# Designing a nanobody against a DUF1878 protein

The target was a DUF1878 domain-containing protein from Bacillota.

Target sequence: MRHFDELDKRLDYIEFRQELLFENTDLTRLLFEYEIDRKQYKKIMDLMEAYRKKLDNKESVNHGTFETEMFRIVPECHEDYHMCEYIARAFMDEHRWEEVFPALYGDMPKYKFLKSENG

Starting nanobody, numbered sequentially along the chain: QVQLVESGGGLVQAGGSLRLSCAASGSLDYFAIVGWYRQAPGKQRELVAAIANNGDTKYGDFVKGRFTISRGNAKNTVYLQMNSLSVEDTAVYYCAAKEDGGFRGGSLYWGQGTQVTVSS

All structures and binding effects described here came from prediction, and none was measured.

## The CDR1 and CDR3 contacts

Step 1 made the binder mutations D29L/R104Y, and the variant was predicted to show far weaker binding than the starting design. In CDR1, D29 had formed a salt bridge with target R52 and hydrogen bonds with target R96 and W97. In CDR3, R104 had paired with target E15. Neither replacement could keep its salt bridge, a plausible cause of the loss, but the variant could not be placed reliably on the target. The starting design remained the running best.

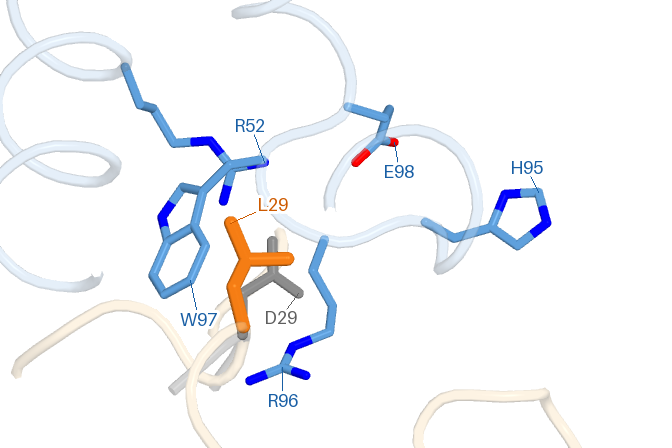
D29L is laid onto the earlier pose near target R52, R96 and W97, with the old side chain gray, the new one orange and target residues blue. In every panel, a dashed line is a polar contact in that particular model; the description keeps to bonds found in a majority of the models.

In step 2, with R104K/Y109F included, the binder was expected to track the running best closely. Lysine kept the positive charge but only grazed target E15 and E19, and binder F103 lost its contact with target E19. Neither ring at position 109 engaged the target steadily. The salt bridge to target E15 therefore seemed dispensable, though nothing was gained and the mutations were set aside.

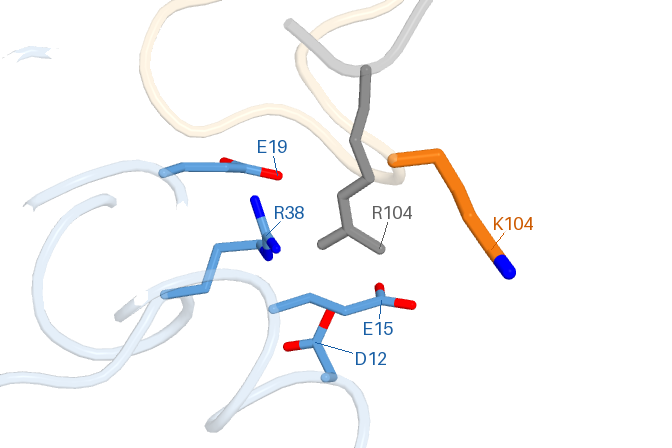
R104K is shown with target D12, E15, E19 and R38.

Step 3 gave the E99D/G101A/G102R variant: no predicted gain, no predicted loss. D99 and A101 made no lasting contact, while R102 reached target E23, which glycine had only brushed, and formed a salt bridge. However, it also lay near the positive target R96, and binder D100 lost its bonds to target Y41 and R96. These effects may have cancelled, and the running best stood.

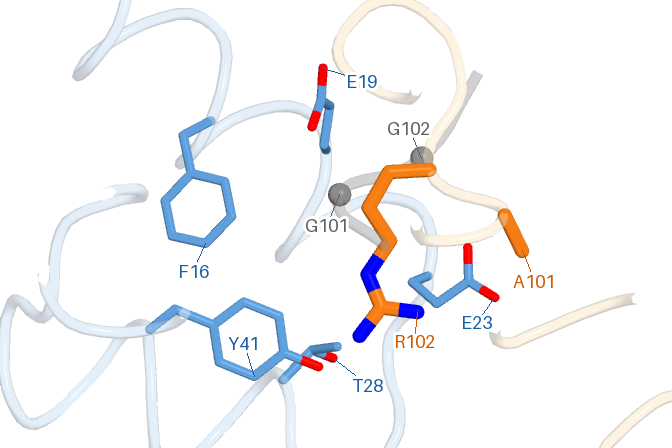
G102R and G101A are shown with target F16, E19, E23, T28 and Y41.

On the prediction for step 4, Y30M/D100S would make binding weaker. Y30 had rested against target M45, D46, E49 and W97 and hydrogen-bonded to D46; methionine, lacking both ring and hydroxyl, retained only M45 and W97. Serine at 100 exchanged the aspartate's bonds to target Y41 and R96 for a hydrogen bond to target E19. Either loss could have been responsible, and both mutations were dropped.

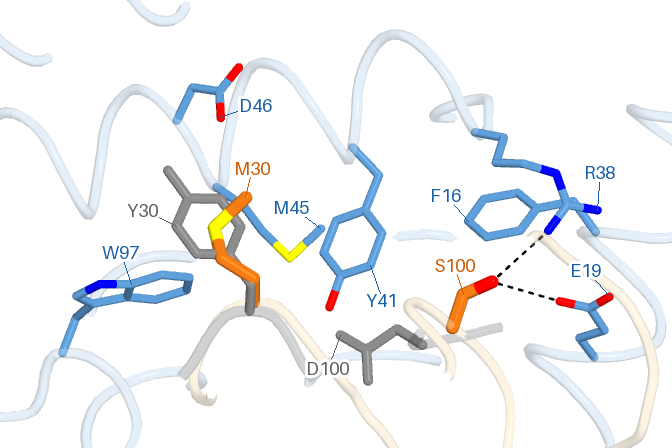
Y30M and D100S are shown with target E19, Y41, M45, D46 and W97.

After S27R/D29Y in step 5, computed affinity for the target was about unchanged. The binder shifted, and position 27 traded a hydrogen bond with target R52 for a salt bridge with target D46. Y29 left the aspartate's partners and settled on target M45, D46, E49 and W97, partly displacing binder Y30. One tyrosine had apparently taken over the job of another, and the variant was not kept.

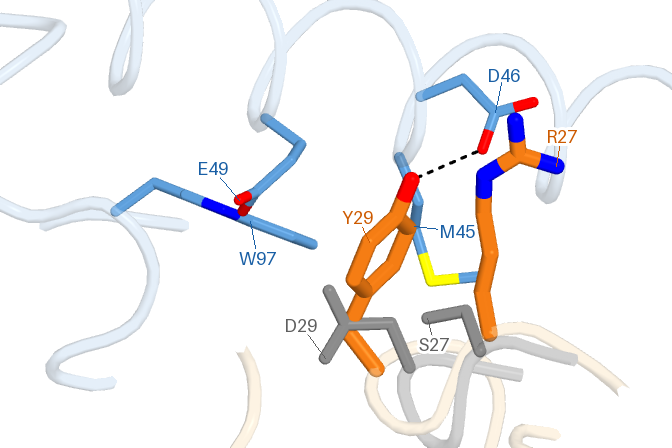
D29Y and S27R are shown with target M45, D46, E49 and W97, with the old binder laid onto the new pose.

The change in step 6 was G102L/R104P, and the modelled hold on the target was neither tighter nor looser. L102 bonded to target E19 through its backbone, an interaction that did not use the leucine side chain. Proline removed the salt bridge to target E15, again suggesting that this pair contributed little. Neither mutation was carried forward.

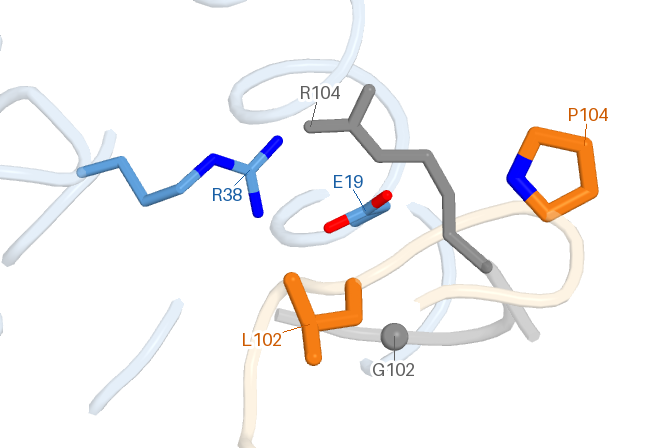
G102L and R104P are shown with target E19 and R38, with the old binder laid onto the new pose.

The D29E/N53H/G101S variant of step 7 was predicted to bind on par with the running best. Glutamate, longer than aspartate but equally charged, preserved the interactions with target R52, R96 and W97. In CDR2, H53 added a hydrogen bond to target R96, and in CDR3, S101 added one to target E23. Binder S27 and K75 lost polar contacts, perhaps offsetting these gains, and the starting design stayed in place.

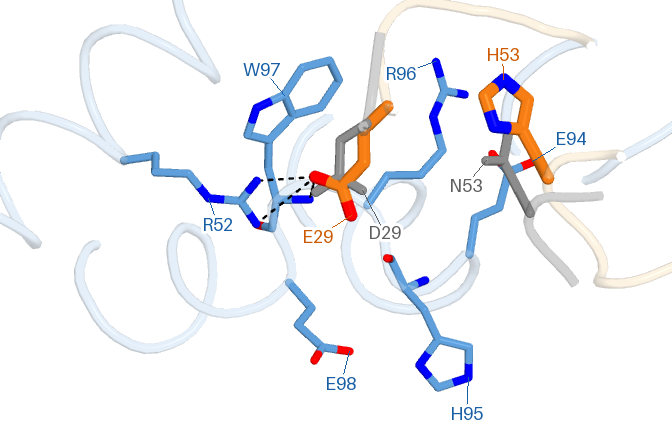
D29E and N53H are shown with target R52 and E94 through E98.

## Position 100 and the target helices

In step 8, with A32S/D100F included, the binder was expected to outbind the running best. Position 32 made no steady contact before or after. At 100, phenylalanine gave up the salt bridge to target R96 and, as the pose shifted, nestled among target F16, L20, E23, T28, L31 and Y41. Binder Y30 gained a backbone hydrogen bond to target R96, and binder N53 and N54 met target H95, while binder K75 and F103 lost contacts.

Covering this largely nonpolar helical surface with a ring was the likeliest source of the gain, although A32S was not tested separately. The double mutant became the running best.

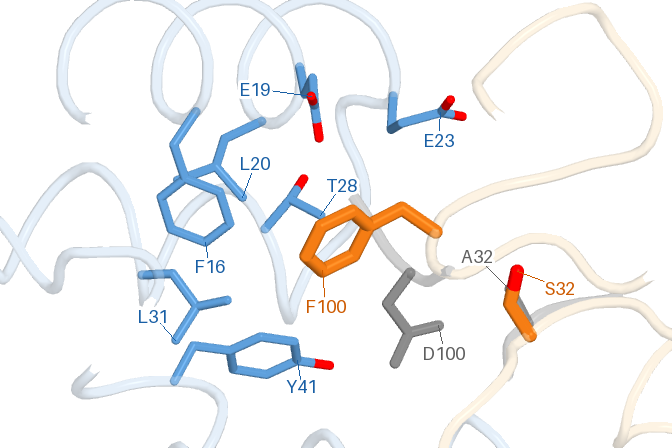
D100F and A32S are shown with target F16, L20, E23, T28, L31 and Y41, with the old binder laid onto the new pose.

Step 9 produced the D29H/F100V variant, one to drop because it was predicted to bind worse. H29 kept hydrogen bonds to the target loop around R96 but lost the salt bridge to target R52. The smaller V100 touched target F16, E19, L20 and E23 without reaching T28, L31 or Y41. New contacts elsewhere, including a salt bridge from binder K98 to target E19, apparently did not compensate.

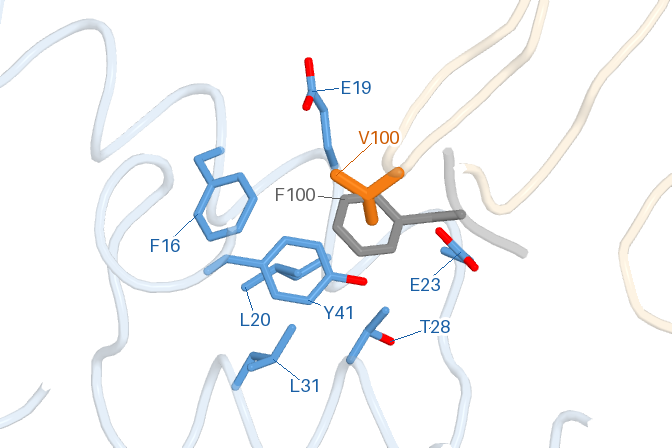
F100V is shown with target F16, E19, L20, E23, T28, L31 and Y41.

According to the prediction for step 10, F31R/F100S would make binding far weaker. No dependable pose emerged, so only the old contacts could guide an explanation. F31 had merely skimmed target R96, but an arginine there might have been repelled by it. A small polar serine was also unlikely to cover the helical surface as F100 had. The pair was discarded.

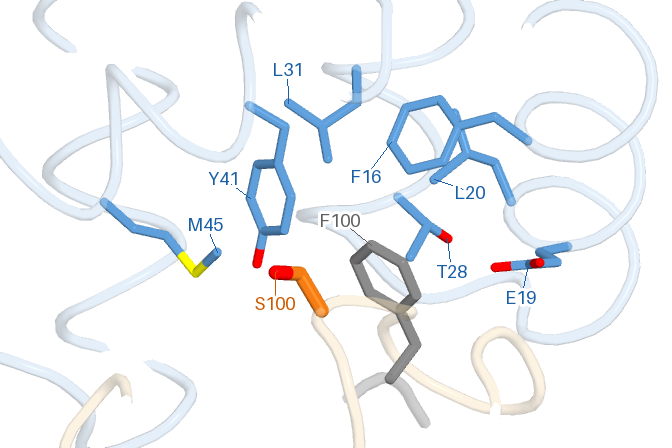
F100S is laid onto the earlier pose beside target F16, L20, T28, L31 and Y41.

After N53S/F100I in step 11, predicted affinity improved. N53 had leaned on target H95 and R96; the shorter serine stayed against R96 and hydrogen-bonded to the backbone of target E94. Isoleucine touched only target T28 and Y41, but its neighbor E99 gained a backbone hydrogen bond to that same tyrosine. The new hydrogen bonds may have outweighed the reduced packing. Both mutations entered the running best.

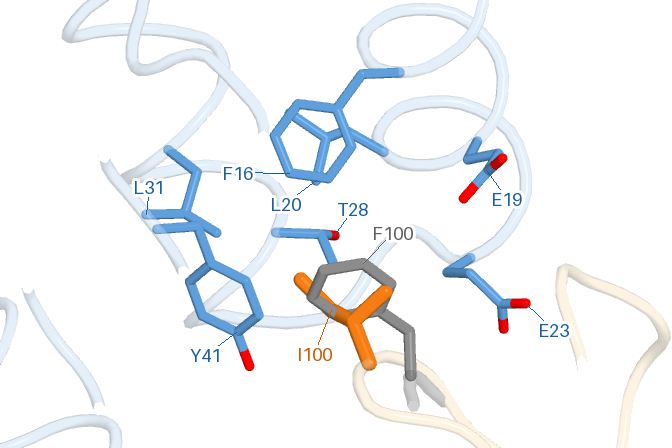
F100I is shown with target F16, L20, T28, L31 and Y41.

## Around the target's H95–W97 loop

Step 12 introduced Y30G/S32W, and the computed hold on the target became far looser. Glycine removed the ring that had lain across target M45, D46, E49 and W97, and probably made CDR1 more flexible. Tryptophan added bulk where S32 had sat at the edge of target E94 and R96. Lost packing and crowding were both plausible, but the variant had no trustworthy pose to distinguish them. It was not kept.

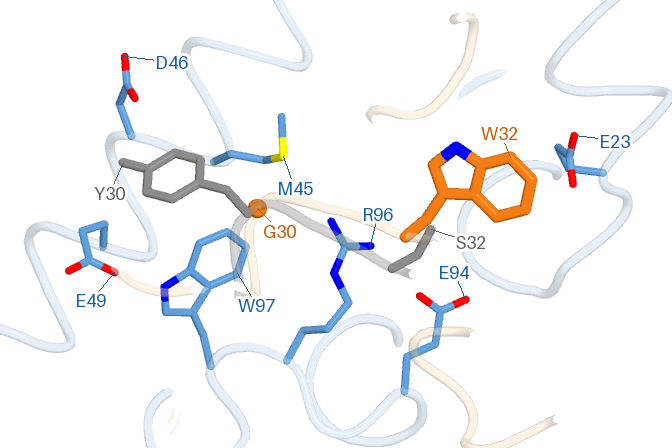
Y30G and S32W are shown with target M45, D46, E49, E94, R96 and W97.

The S53N/G102L variant of step 13 was predicted to show weaker binding than the running best. Restoring asparagine recovered the contact with target H95 but sacrificed the hydrogen bond to target E94. Position 102 kept its backbone bond to target E23. This pointed to the serine as useful, although a cost from replacing the flexible glycine could not be excluded. S53 and G102 were retained.

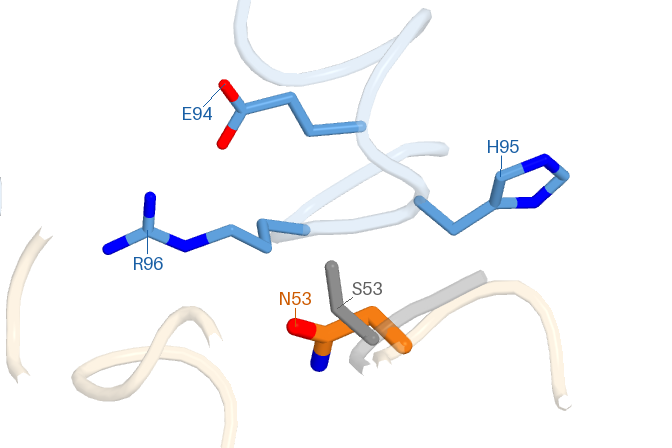
S53N is shown with target E94, H95 and R96.

In step 14, with D29E/Y30Q/Y109W included, the binder was expected to underperform the running best by a wide margin. E29 reproduced the aspartate's contacts, as in step 7. Q30 kept its backbone bond to target R96 and its contact with W97, but lost target M45, D46 and E49. Y109 had by now acquired a hydrogen bond to target K42, which tryptophan did not maintain. The missing tyrosines were thus the likelier causes, and all three mutations were rejected.

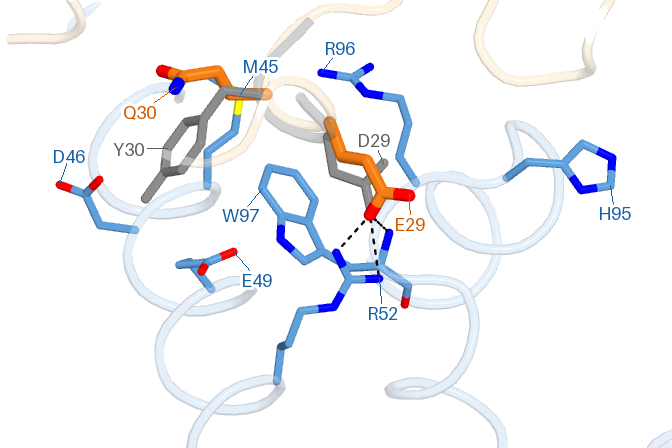
D29E and Y30Q are shown with target M45, D46, E49, R52, R96 and W97.

Step 15 gave the D29Y/K98R variant, which bound worse in the prediction and was dropped. R98 preserved the lysine's salt bridge with target E23. Y29 stayed at the aspartate's site, unlike in step 5, and lay against target R52, R96 and W97. It lacked the salt bridge to R52 and the hydrogen bond to the W97 backbone, suggesting that packing in this spot was a poor substitute for a carboxylate.

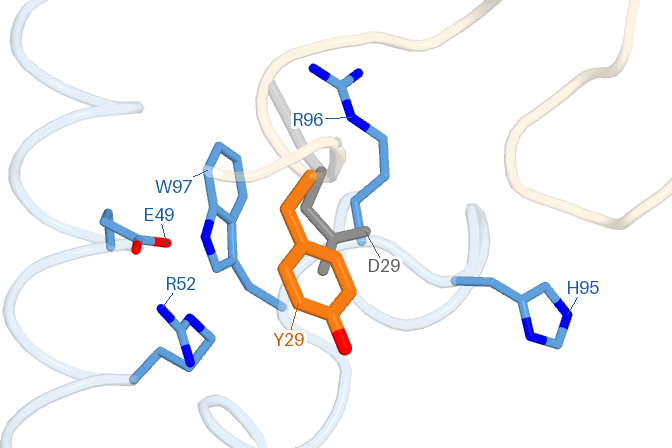
D29Y is shown with target E49, R52, H95, R96 and W97.

## The CDR3 and CDR2 contacts

On the prediction for step 16, I100Y/R104V/L108Y would make binding stronger. Y100 kept the isoleucine's contacts with target T28 and Y41, extended to target F16 and E19, and hydrogen-bonded to target E19 and R38. Tyrosine seemed suited to this mixed site, offering a ring to the nonpolar surface and a hydroxyl to the charged residues beside it.

V104 only grazed target F22, against which the arginine had rested, and position 108 made no steady contact in either form. The contacts thus favored Y100 as the explanation without isolating it. All three mutations joined the running best.

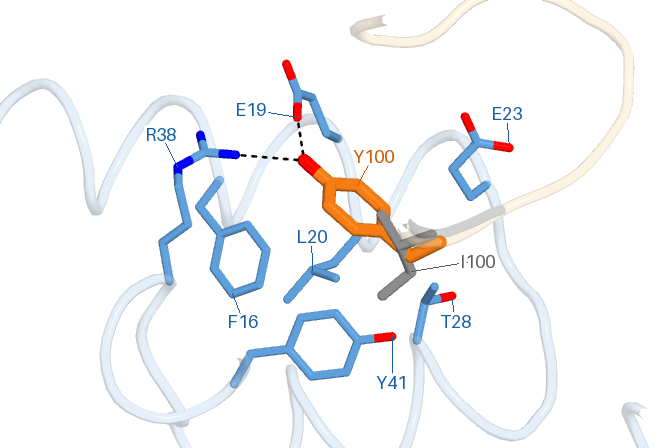
I100Y is shown with target F16, E19, T28, R38 and Y41.

After S53G/Y100L in step 17, modelled affinity was greatly reduced. Leucine still fitted against target F16, E19, L20, E23, T28 and Y41, but its side chain could not hydrogen-bond to target E19 or R38. Glycine lost the serine's bond to target E94, and binder S107 lost its bond to target E19. Broad packing apparently could not replace these polar interactions, and the running best was unchanged.

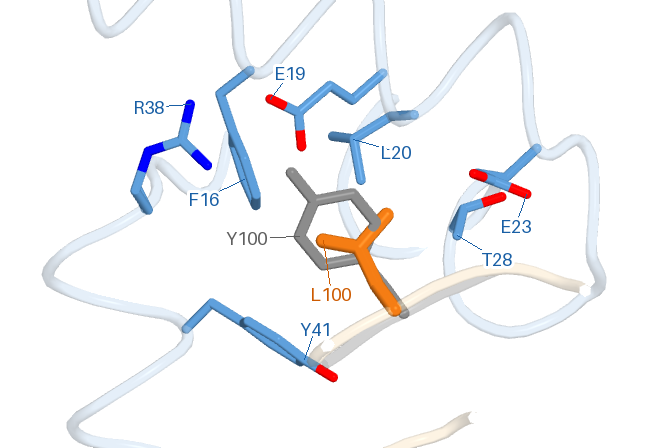
Y100L is shown with target F16, E19, L20, E23, T28, R38 and Y41.

The change in step 18 was N54G/Y100S/G101S, and the predicted hold on the target was much looser. S100 touched only target E23, leaving the tyrosine's partners behind, and G54 lost most of the contact with target H95. S101 gained hydrogen bonds to target E23, but binder K98 lost its salt bridge there, and binder Y30 and E99 lost backbone bonds. Removal of the ring probably contributed to this wider loosening, and the variant was set aside.

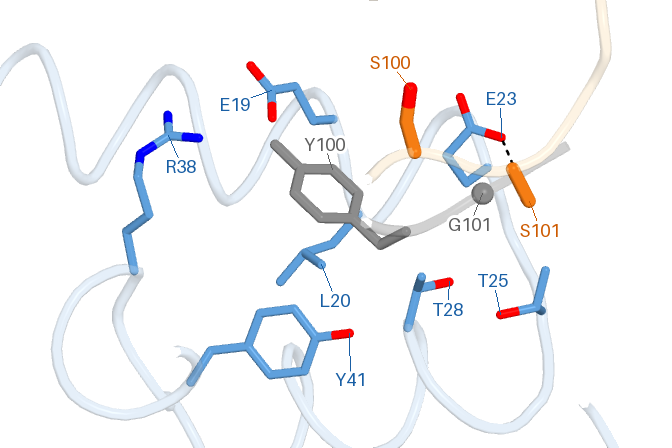
Y100S and G101S are shown with target E19, E23, T25, T28, R38 and Y41.

The S53W/Y100W variant of step 19 was expected to show far weaker binding than the running best. W53 lay against target T25 and E94 without the serine's hydrogen bond. W100 met target E23, Y41 and R96 and made no bonds to target E19 or R38. The pose shifted, and binder Y30, N54 and K98 lost interactions, suggesting that one or both tryptophans were too large for the earlier fit. Neither was kept.

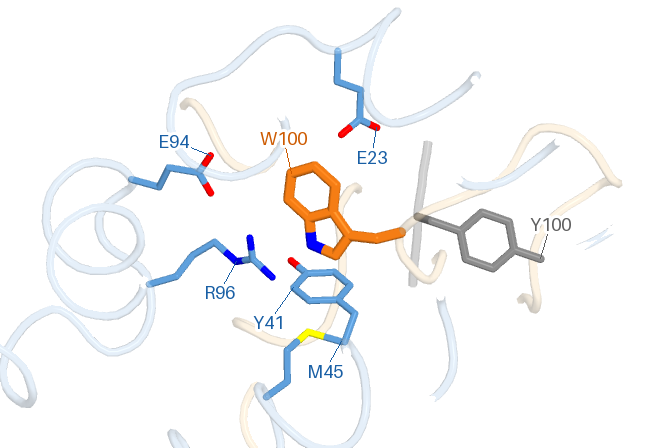
Y100W is shown with target E23, Y41, M45, E94 and R96, with the old binder laid onto the new pose.

## The whole interface

The best design overall came from step 16 and carried A32S/N53S/D100Y/R104V/L108Y relative to the start. It was predicted to bind far better than the starting nanobody, and its interface was modelled with confidence.

Final sequence: QVQLVESGGGLVQAGGSLRLSCAASGSLDYFSIVGWYRQAPGKQRELVAAIASNGDTKYGDFVKGRFTISRGNAKNTVYLQMNSLSVEDTAVYYCAAKEYGGFVGGSYYWGQGTQVTVSS

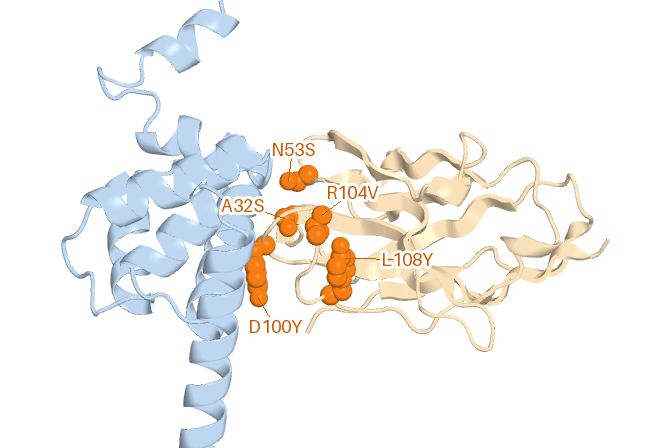
The final complex is shown with the target pale blue, the binder pale orange and the side chains that differ from the start as orange spheres.

The predictions favored an interface carried by binder positions 29, 30, 53 and 100. Position 29 suited an acidic side chain that paired with target R52 beside R96 and W97; aspartate was retained, and glutamate made the same bonds. Position 30 suited a tyrosine spanning target M45, E49 and W97 and bonding to D46. At 53, the preferred designs had a small serine bonded to the backbone of target E94. At 100, phenylalanine and isoleucine each appeared in improved designs, but the best had tyrosine, which combined packing against target F16, T28 and Y41 with hydrogen bonds to target E19 and R38.

The rest of CDR3 supplied polar support, with K98 and the G102 backbone meeting target E23, S107 meeting target E19, and E99 and Y109 meeting target K42. Position 104 tolerated several different side chains.

Because mutations always came in groups, the cautions remained inferences. The predictions generally disfavored removing the charge at 29 or the ring at 30, placing glycine or tryptophan at 53, and replacing the tyrosine at 100 with serine, leucine or tryptophan. They favored side chains that fitted the surface while keeping its hydrogen bonds and the salt bridge to target R52.